Mutating a nanobody against a DUF2188 domain-containing protein

Let's begin with an alanine. It sits on a helix of our target, a DUF2188 domain-containing protein, and small as it is, both the CDR1 and CDR2 loops of our starting nanobody gather around it. Further along that helix come aspartates and an arginine, and beside it lie strands bearing nonpolar side chains.

Here is the target: MTNKRVVQQRDDGDWEVRKPGSDRASSVTPTQAEGIDRARDILANDGGGELQVRGKNGQIRAQDTIAPGNDPRSSKG

And here is the starting binder: QLQLVESGGGLVQAGGSMRLSCAASRNILLIYMGWHRQAPGKQRELVAKIILDDPDYADSVKGRFTISRDNTKNTVYLQMNSLKVEDTAVYYCAAGYRSNRPSYWGQGTQVTVSS

A model of the two together, with the target as the first chain:
């Protein structure tokens, strides 16, 4: 149910944005920062959801909800 | 919303070191945090920024300045080494969700490098 994207490093050193369970990455980027930016765009376009970011060692480094209650752009009010 | 409070500025001699701190009022884990500076008569310029594990630096400060963060304290640091007179400026902490679009700014802290 919850829309989710995972940002993680690929074997070649690039980063990918992947929807869990998908055969293909939604996007591939040269850096973690660019991967995070792309994942925010993808999730915002999909009506919000969960962003998970992994470090180079595969460990979860951060998670955030891309939704009105957690997004500063949408939390005004 | 997100409040930023800088500290650590002051007077330092050329060749010296100084560390700036920026305390955020909430979790900064997936927020771009950065330092900008504005010298008299100049435009404000990016010095360094970081999101999670990914720092980035202006060419003029590479090798001399290090940006870091302590996520448990919601604090970002700028370690400035080998300071030069041209580093004299007001240094502003900045934050945002996009790499080149800060949405939140601190009040600034003066750094003065004397020869």
């Amino acid at each position: 149910m919850t829309n989710k994207r995972v940002v993680q490093q690929r074997d070649d050193g690039d980063w990918e944005v992947r929807k869990p369970g998908s055969d293909r990455a939604s996007s591939v980027t040269p850096t973690q920062a660019e991967g995070i930016d792309r994942a925010r765009d993808i999730l915002a376009n999909d009506g919000g959801g969960e962003l998970q970011v992994r470090g180079k060692n595969g460990q979860i480094r951060a998670q955030d909800t891309i939704a009105p209650g957690n997004d500063p752009r949408s939390s005004k009010g | 919303q997100l409040q930023l409070v800088e500290s650590g500025g002051g007077l330092v001699q050329a060749g010296g070191s100084m560390r700036l701190s920026c305390a955020a009022s909430r979790n900064i884990l997936l927020i771009y945090m950065g330092w900008h500076r504005q010298a008299p008569g100049k435009q404000r310029e990016l010095v360094a920024k970081i999101i999670l594990d990914d720092p980035d630096y202006a060419d003029s400060v590479k090798g001399r300045f290090t940006i870091s963060r302590d996520n448990t304290k919601n604090t970002v640091y700028l370690q400035m080494n080998s300071l030069k007179v041209e580093d004299t400026a007001v240094y502003y902490c900045a934050a945002g969700y996009r790499s080149n679009r800060p949405s939140y700014w601190g009040q600034g802290t003066q750094v003065t490098v004397s020869s």

The structures and effects we'll discuss are a structural model's predictions, plausible but untested by experiment. Numbering runs sequentially along each chain, without an antibody scheme. Each mutant is made from, and compared with, the best design so far, which we'll call the working design.

1. We start with Leu52Tyr in CDR2, and predicted affinity falls sharply. The binder's leucine lies between helix and strands, against the target's Gln32, Val53 and Arg61. With tyrosine, the model cannot place the binder reliably. The larger, rigid ring may not fit there.

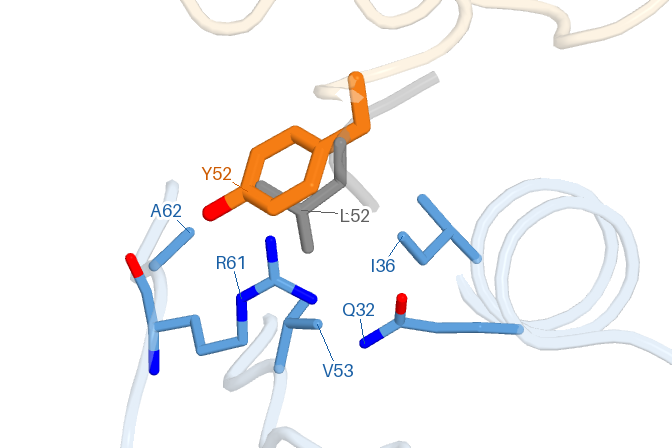
Leu52Tyr beside target Gln32, Val53 and Arg61, with the old side chain gray, the new one orange and target residues blue. Throughout, dashed lines are the polar contacts of just the one model drawn; the text follows the consensus of the predictions, so the two can differ.

2. Tyr32Phe, in CDR1, brings a predicted gain. The tyrosine hydrogen-bonds to the target's Asp37 and the backbone of Ala33. Phenylalanine gives up those bonds, stays against both residues and reaches Ile36, so nonpolar contact seems worth more here than the hydroxyl. Elsewhere, binder Leu30, Arg98 and Ser99 gain contacts with target Gln63, Arg40 and Asp37, respectively. This becomes the working design.

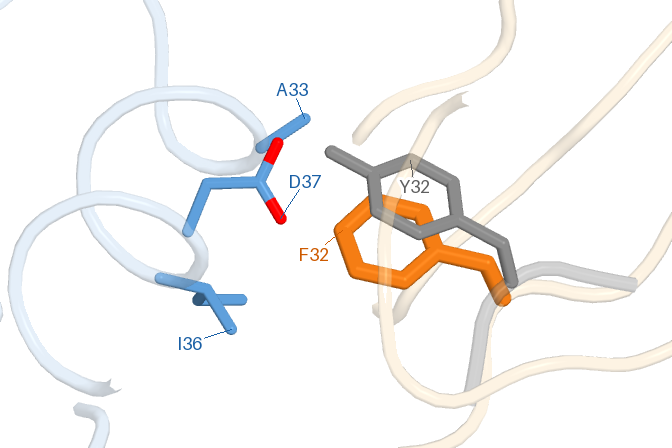
Tyr32Phe with target Ala33, Ile36 and Asp37.

3. With Ile51Tyr, the nanobody is far less likely to bind, by the model. This CDR2 isoleucine rests on Ala33 and Ile36 of the target helix, and the mutant has no dependable binding geometry. A long aromatic side chain probably crowds the helix.

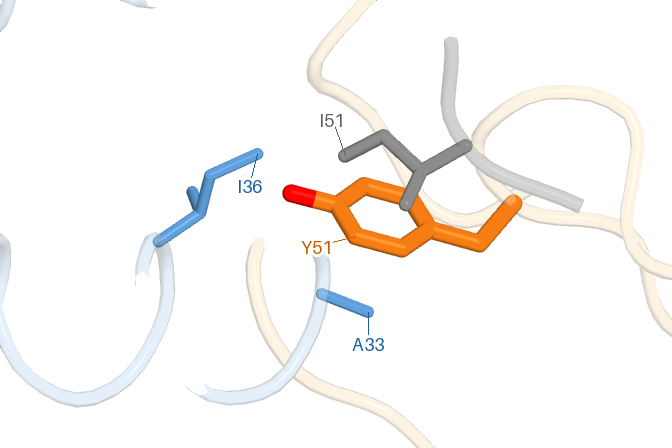
Ile51Tyr with target Ala33 and Ile36.

4. Now a pair, Leu52Phe/Arg98Thr: the predicted loss is large. One mutation puts a ring in the leucine's place by target Val53. The other removes a CDR3 arginine that contacts the target's Asp37 and Arg40 and forms a salt bridge with Asp41. No convincing complex emerges, and either change could be responsible.

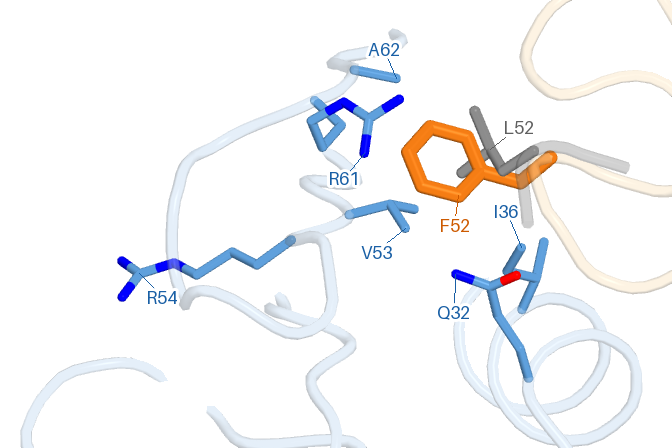
Leu52Phe with target Gln32, Val53 and Arg61.

5. For Leu29Ile/Arg98Asn, predicted affinity falls steeply. Binder Leu29, in CDR1, touches target Ala62, and isoleucine branches differently. At binder position 98, a short, neutral asparagine cannot reproduce the salt bridge to target Asp41. The binder's placement is uncertain, and we cannot separate these effects.

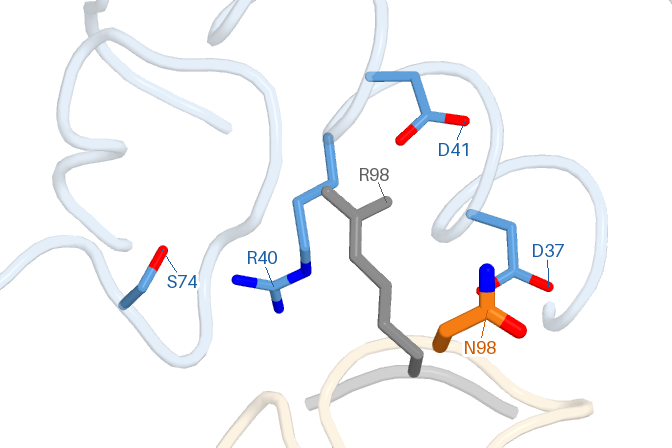
Arg98Asn with target Asp37, Arg40 and Asp41.

6. Arg101Asp reverses a charge in CDR3, and predicted affinity is essentially unchanged. Neither side chain keeps a consistent contact with the target, which may be why the charge matters so little. The working design retains arginine.

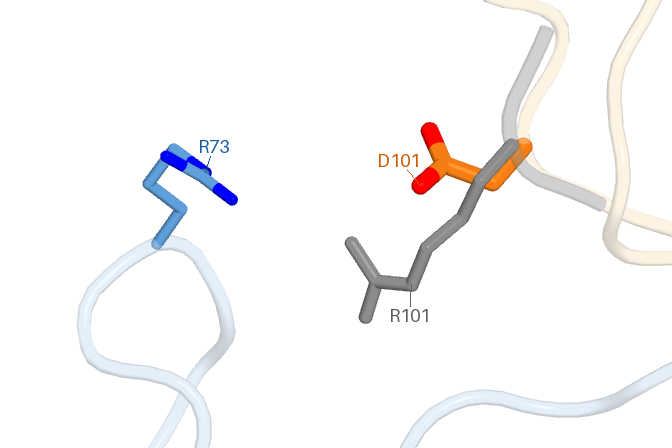
Arg101Asp with target Arg73.

7. Take Arg98Tyr/Ser99Ile, both in CDR3: predicted affinity rises. Tyrosine gives up the salt bridge and a hydrogen bond, and lies against the target's Arg40, Asp41 and Arg73. Isoleucine loses serine's side-chain hydrogen bond to target Asp37, keeps the backbone one, and leans on Ala33 and Asp37. Binder Leu52 also reaches target Ile36, while Leu30 leaves target Gln63. Broader packing plausibly outweighs the lost polar bonds, though neither mutation alone can take the credit. We carry both forward.

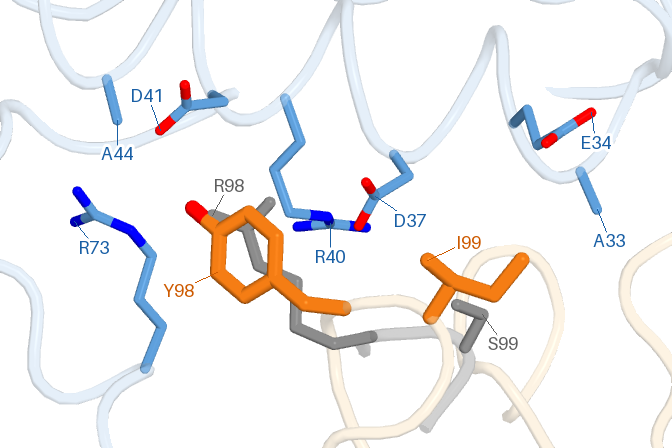
Arg98Tyr/Ser99Ile with target Ala33, Asp37, Arg40, Asp41 and Arg73.

8. Phe32Lys produces a large predicted loss. The binder's ring covers target Ala33, Ile36 and Asp37, and with lysine the model finds no trustworthy arrangement. You might expect lysine to pair with that aspartate, but this spot apparently prefers a nonpolar surface.

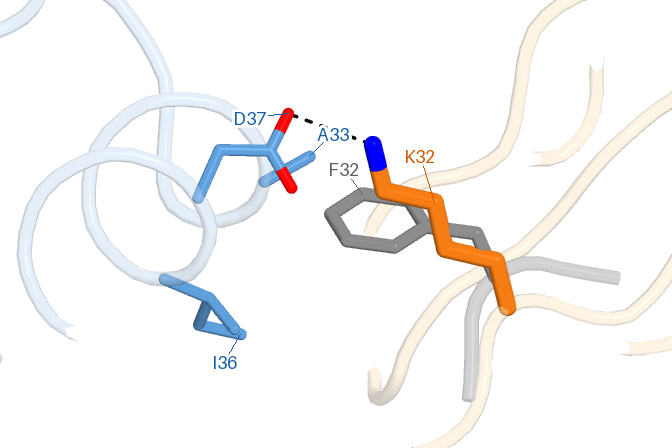
Phe32Lys with target Ala33, Ile36 and Asp37.

9. What about Phe32Asp? The model makes binding much less likely. Aspartate removes the ring from target Ala33 and Ile36 and would bring negative charge near Asp37. With no reliable complex to inspect, we can only infer lost packing and repulsion.

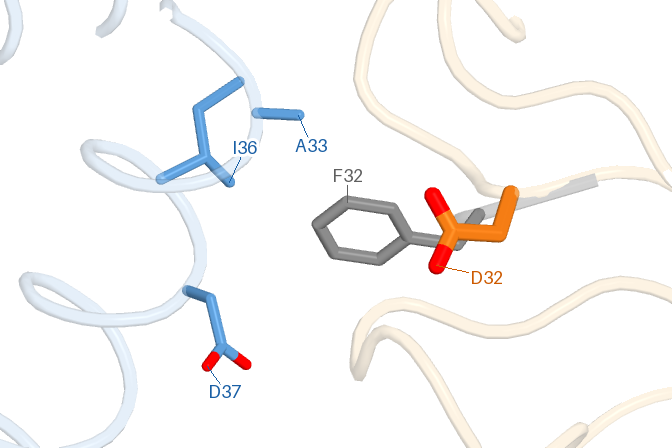
Phe32Asp with target Ala33, Ile36 and Asp37.

10. With Leu52Gln/Tyr98Leu, predicted affinity falls a long way. Glutamine brings a polar amide to the target's nonpolar Ile36, Val53 and Ala62, while leucine replaces the ring lying along its Arg40, Asp41 and Arg73. Either could hurt, and the model cannot settle where the binder sits.

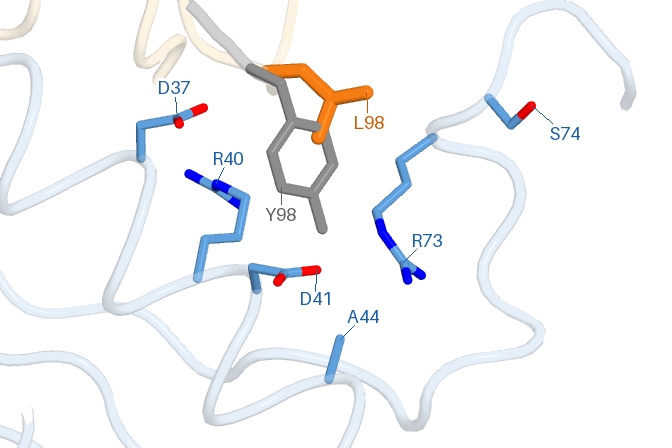
Tyr98Leu, laid onto the earlier design's pose, with target Arg40, Asp41 and Arg73.

11. Ile51Phe gives a heavy predicted loss. Phenylalanine still touches target Ala33 and Ile36, but consider its neighbours: binder Phe32 loses target Ile36 and Asp37, and binder Leu52 loses Ile36. Together with the tyrosine result, this suggests that a ring here disrupts the surrounding fit.

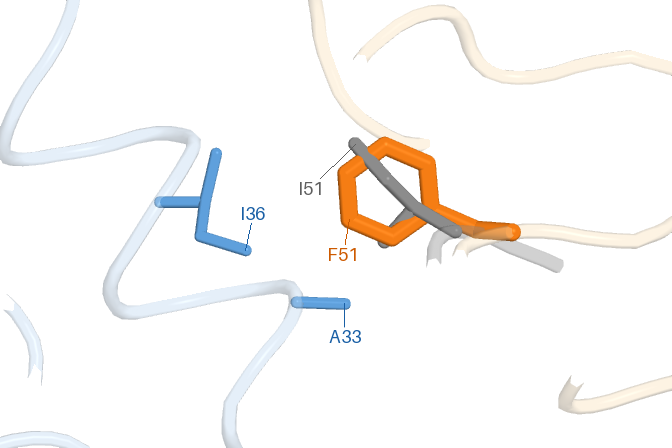
Ile51Phe with target Ala33 and Ile36.

12. Next is Tyr98Glu, and predicted affinity falls. The tyrosine's contacts with target Arg40, Asp41 and Arg73 disappear, and glutamate only grazes Asp37. Those arginines might attract an acid, but aspartates lie among them, and a broad ring seems better suited to this mixed surface.

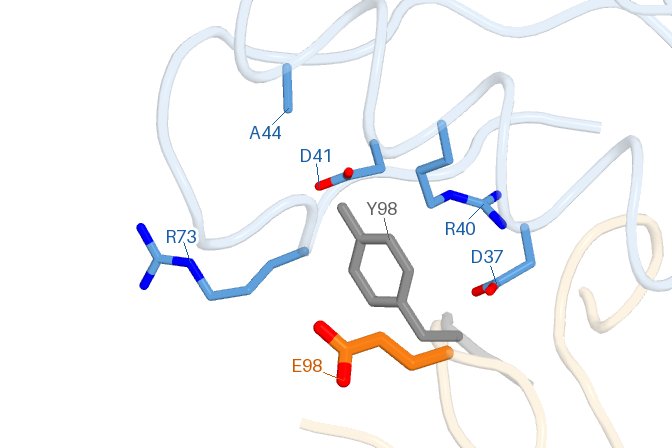
Tyr98Glu with target Asp37, Arg40, Asp41 and Arg73.

13. Ile99Tyr leaves the nanobody less likely to bind, by the model. Tyrosine preserves the contacts with target Ala33 and Asp37, including the backbone hydrogen bond. However, binder Phe32 parts from target Asp37, and binder Leu52 from target Ile36. The extra bulk may shift the neighbouring loops.

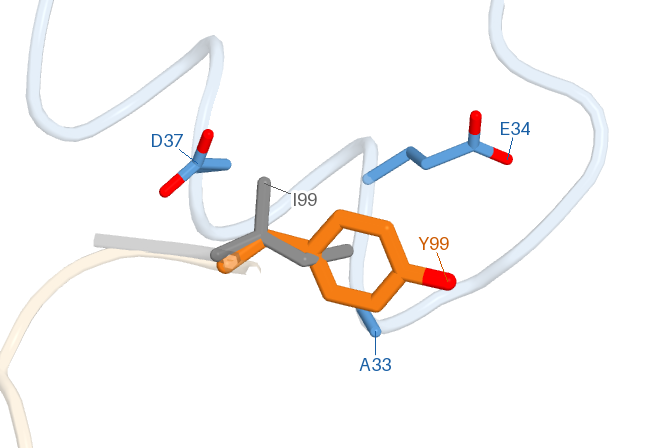
Ile99Tyr with target Ala33, Glu34 and Asp37.

14. Pro102Trp, further along CDR3, yields a predicted gain. Neither proline nor tryptophan stays in contact with the target, so direct contacts don't explain it. Binder Leu30 now reaches target Ile36, and binder Arg101 meets target Arg73, perhaps because replacing proline lets the loop settle differently. The tryptophan joins the working design.

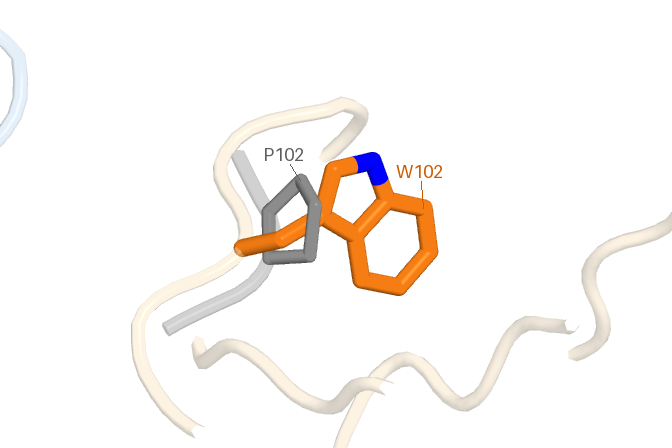
Pro102Trp, with no target residue near enough to draw.

15. For Asp54Arg/Tyr98Leu, we get a large predicted loss. In CDR2, Asp54 hydrogen-bonds to the backbone of target Gln32 and Ala33, at the start of the helix, where negative charge is generally favorable. Arginine would suit that poorly. But leucine also removes the ring from target Arg40, Asp41, Pro72 and Arg73. The mutant's position is unresolved, and so is the blame.

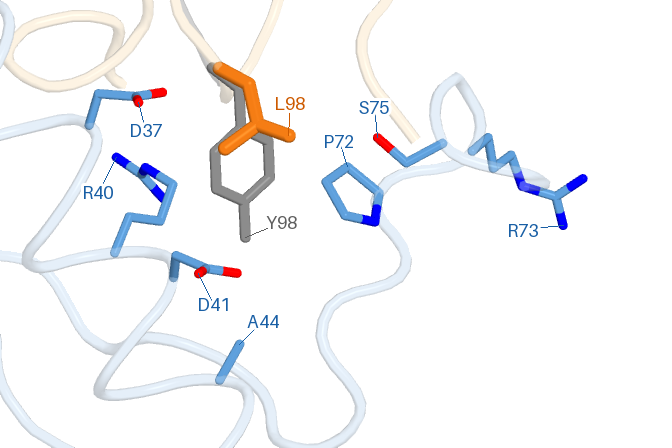
Tyr98Leu with target Arg40, Asp41, Pro72 and Arg73.

16. With Ile99Lys, predicted affinity falls sharply. Lysine keeps the backbone hydrogen bond to target Asp37 and even adds a salt bridge to Glu34. Meanwhile, binder Leu52 loses target Ala62, and binder Arg101 loses target Arg73. The new charge pair apparently cannot repay a poorer fit elsewhere.

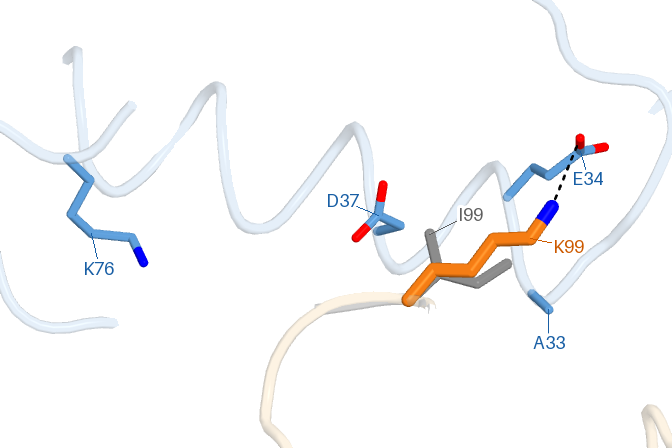
Ile99Lys with target Ala33, Glu34, Asp37 and Lys76.

17. Leu30Tyr/Leu52Val makes binding far less likely, by the model. Binder Leu30 nestles among target Ile36, Leu51, Val53 and Ala62. Tyrosine keeps Ala62 and the backbone hydrogen bond to target Arg40, but trades the rest for Asp64. Valine retains Leu52's partners except Ala62, and binder Phe32 loses target Asp37. Poorer filling of the nonpolar patch is a likely cause, though neither mutation is isolated.

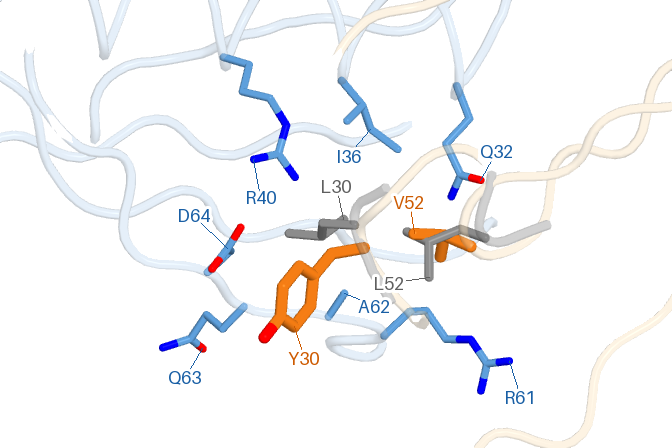
Leu30Tyr/Leu52Val with target Ile36, Arg40, Ala62 and Asp64.

18. Phe32Asp returns, now alongside Trp102, and the predicted loss is large. In this working design the ring contacts target Ala33 and Asp37, and replacing it again leaves the complex ill defined. The CDR3 change does not appear to make an acid tolerable here.

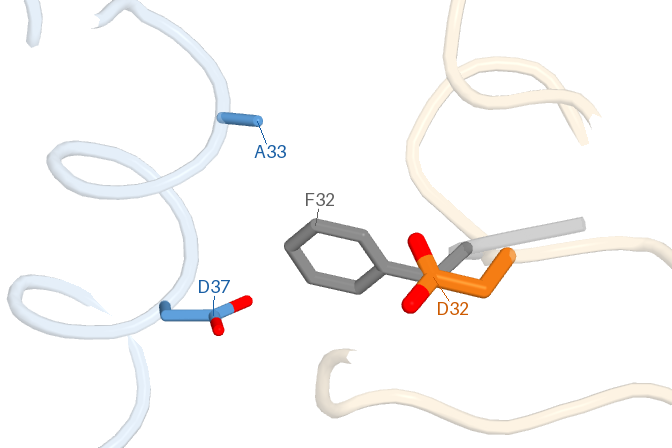
Phe32Asp with target Ala33 and Asp37.

19. Arg101Asp also returns, and predicted affinity stays about level. This time the binder's arginine has a contact to lose, with target Arg73, while aspartate just brushes Ser74. That arginine contact therefore seems to contribute little. We keep the working design.

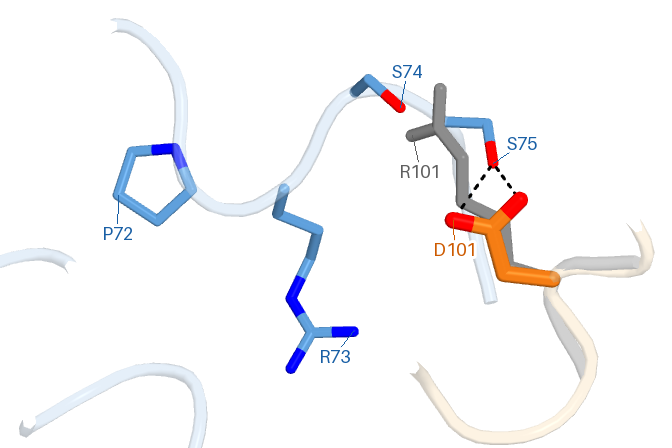
Arg101Asp with target Pro72, Arg73, Ser74 and Ser75.

The best design overall is mutant 14, carrying Tyr32Phe/Arg98Tyr/Ser99Ile/Pro102Trp. Its predicted gain over the start is large, and its interface is modelled with confidence.

Here is its sequence: QLQLVESGGGLVQAGGSMRLSCAASRNILLIFMGWHRQAPGKQRELVAKIILDDPDYADSVKGRFTISRDNTKNTVYLQMNSLKVEDTAVYYCAAGYYINRWSYWGQGTQVTVSS

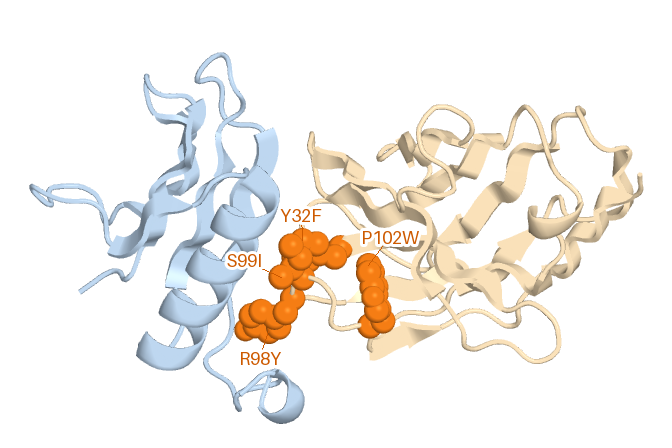
The final complex, with the target pale blue, the binder pale orange and side chains that differ from the start as orange spheres.

So what does this target want? The predictions favor closely fitted nonpolar side chains: binder Leu30 and Leu52 between helix and strands, with Ile51 and Phe32 around target Ala33. In CDR3 they favor the pairing of an aromatic Tyr98, along target Arg40 and Arg73, with Ile99 against target Asp37, plus Trp102, which seems to act indirectly. The favored design also retains binder Asp53, salt-bridged to target Arg61, and Asp54 at the start of the helix, though neither is tested alone.

What should a binder avoid? The predictions argue against rings at 51 and 52, either charge at 32, glutamate at 98, and tyrosine or lysine at 99. On this surface, they favor preserving the packing of neighbouring residues over adding bulk or a salt bridge.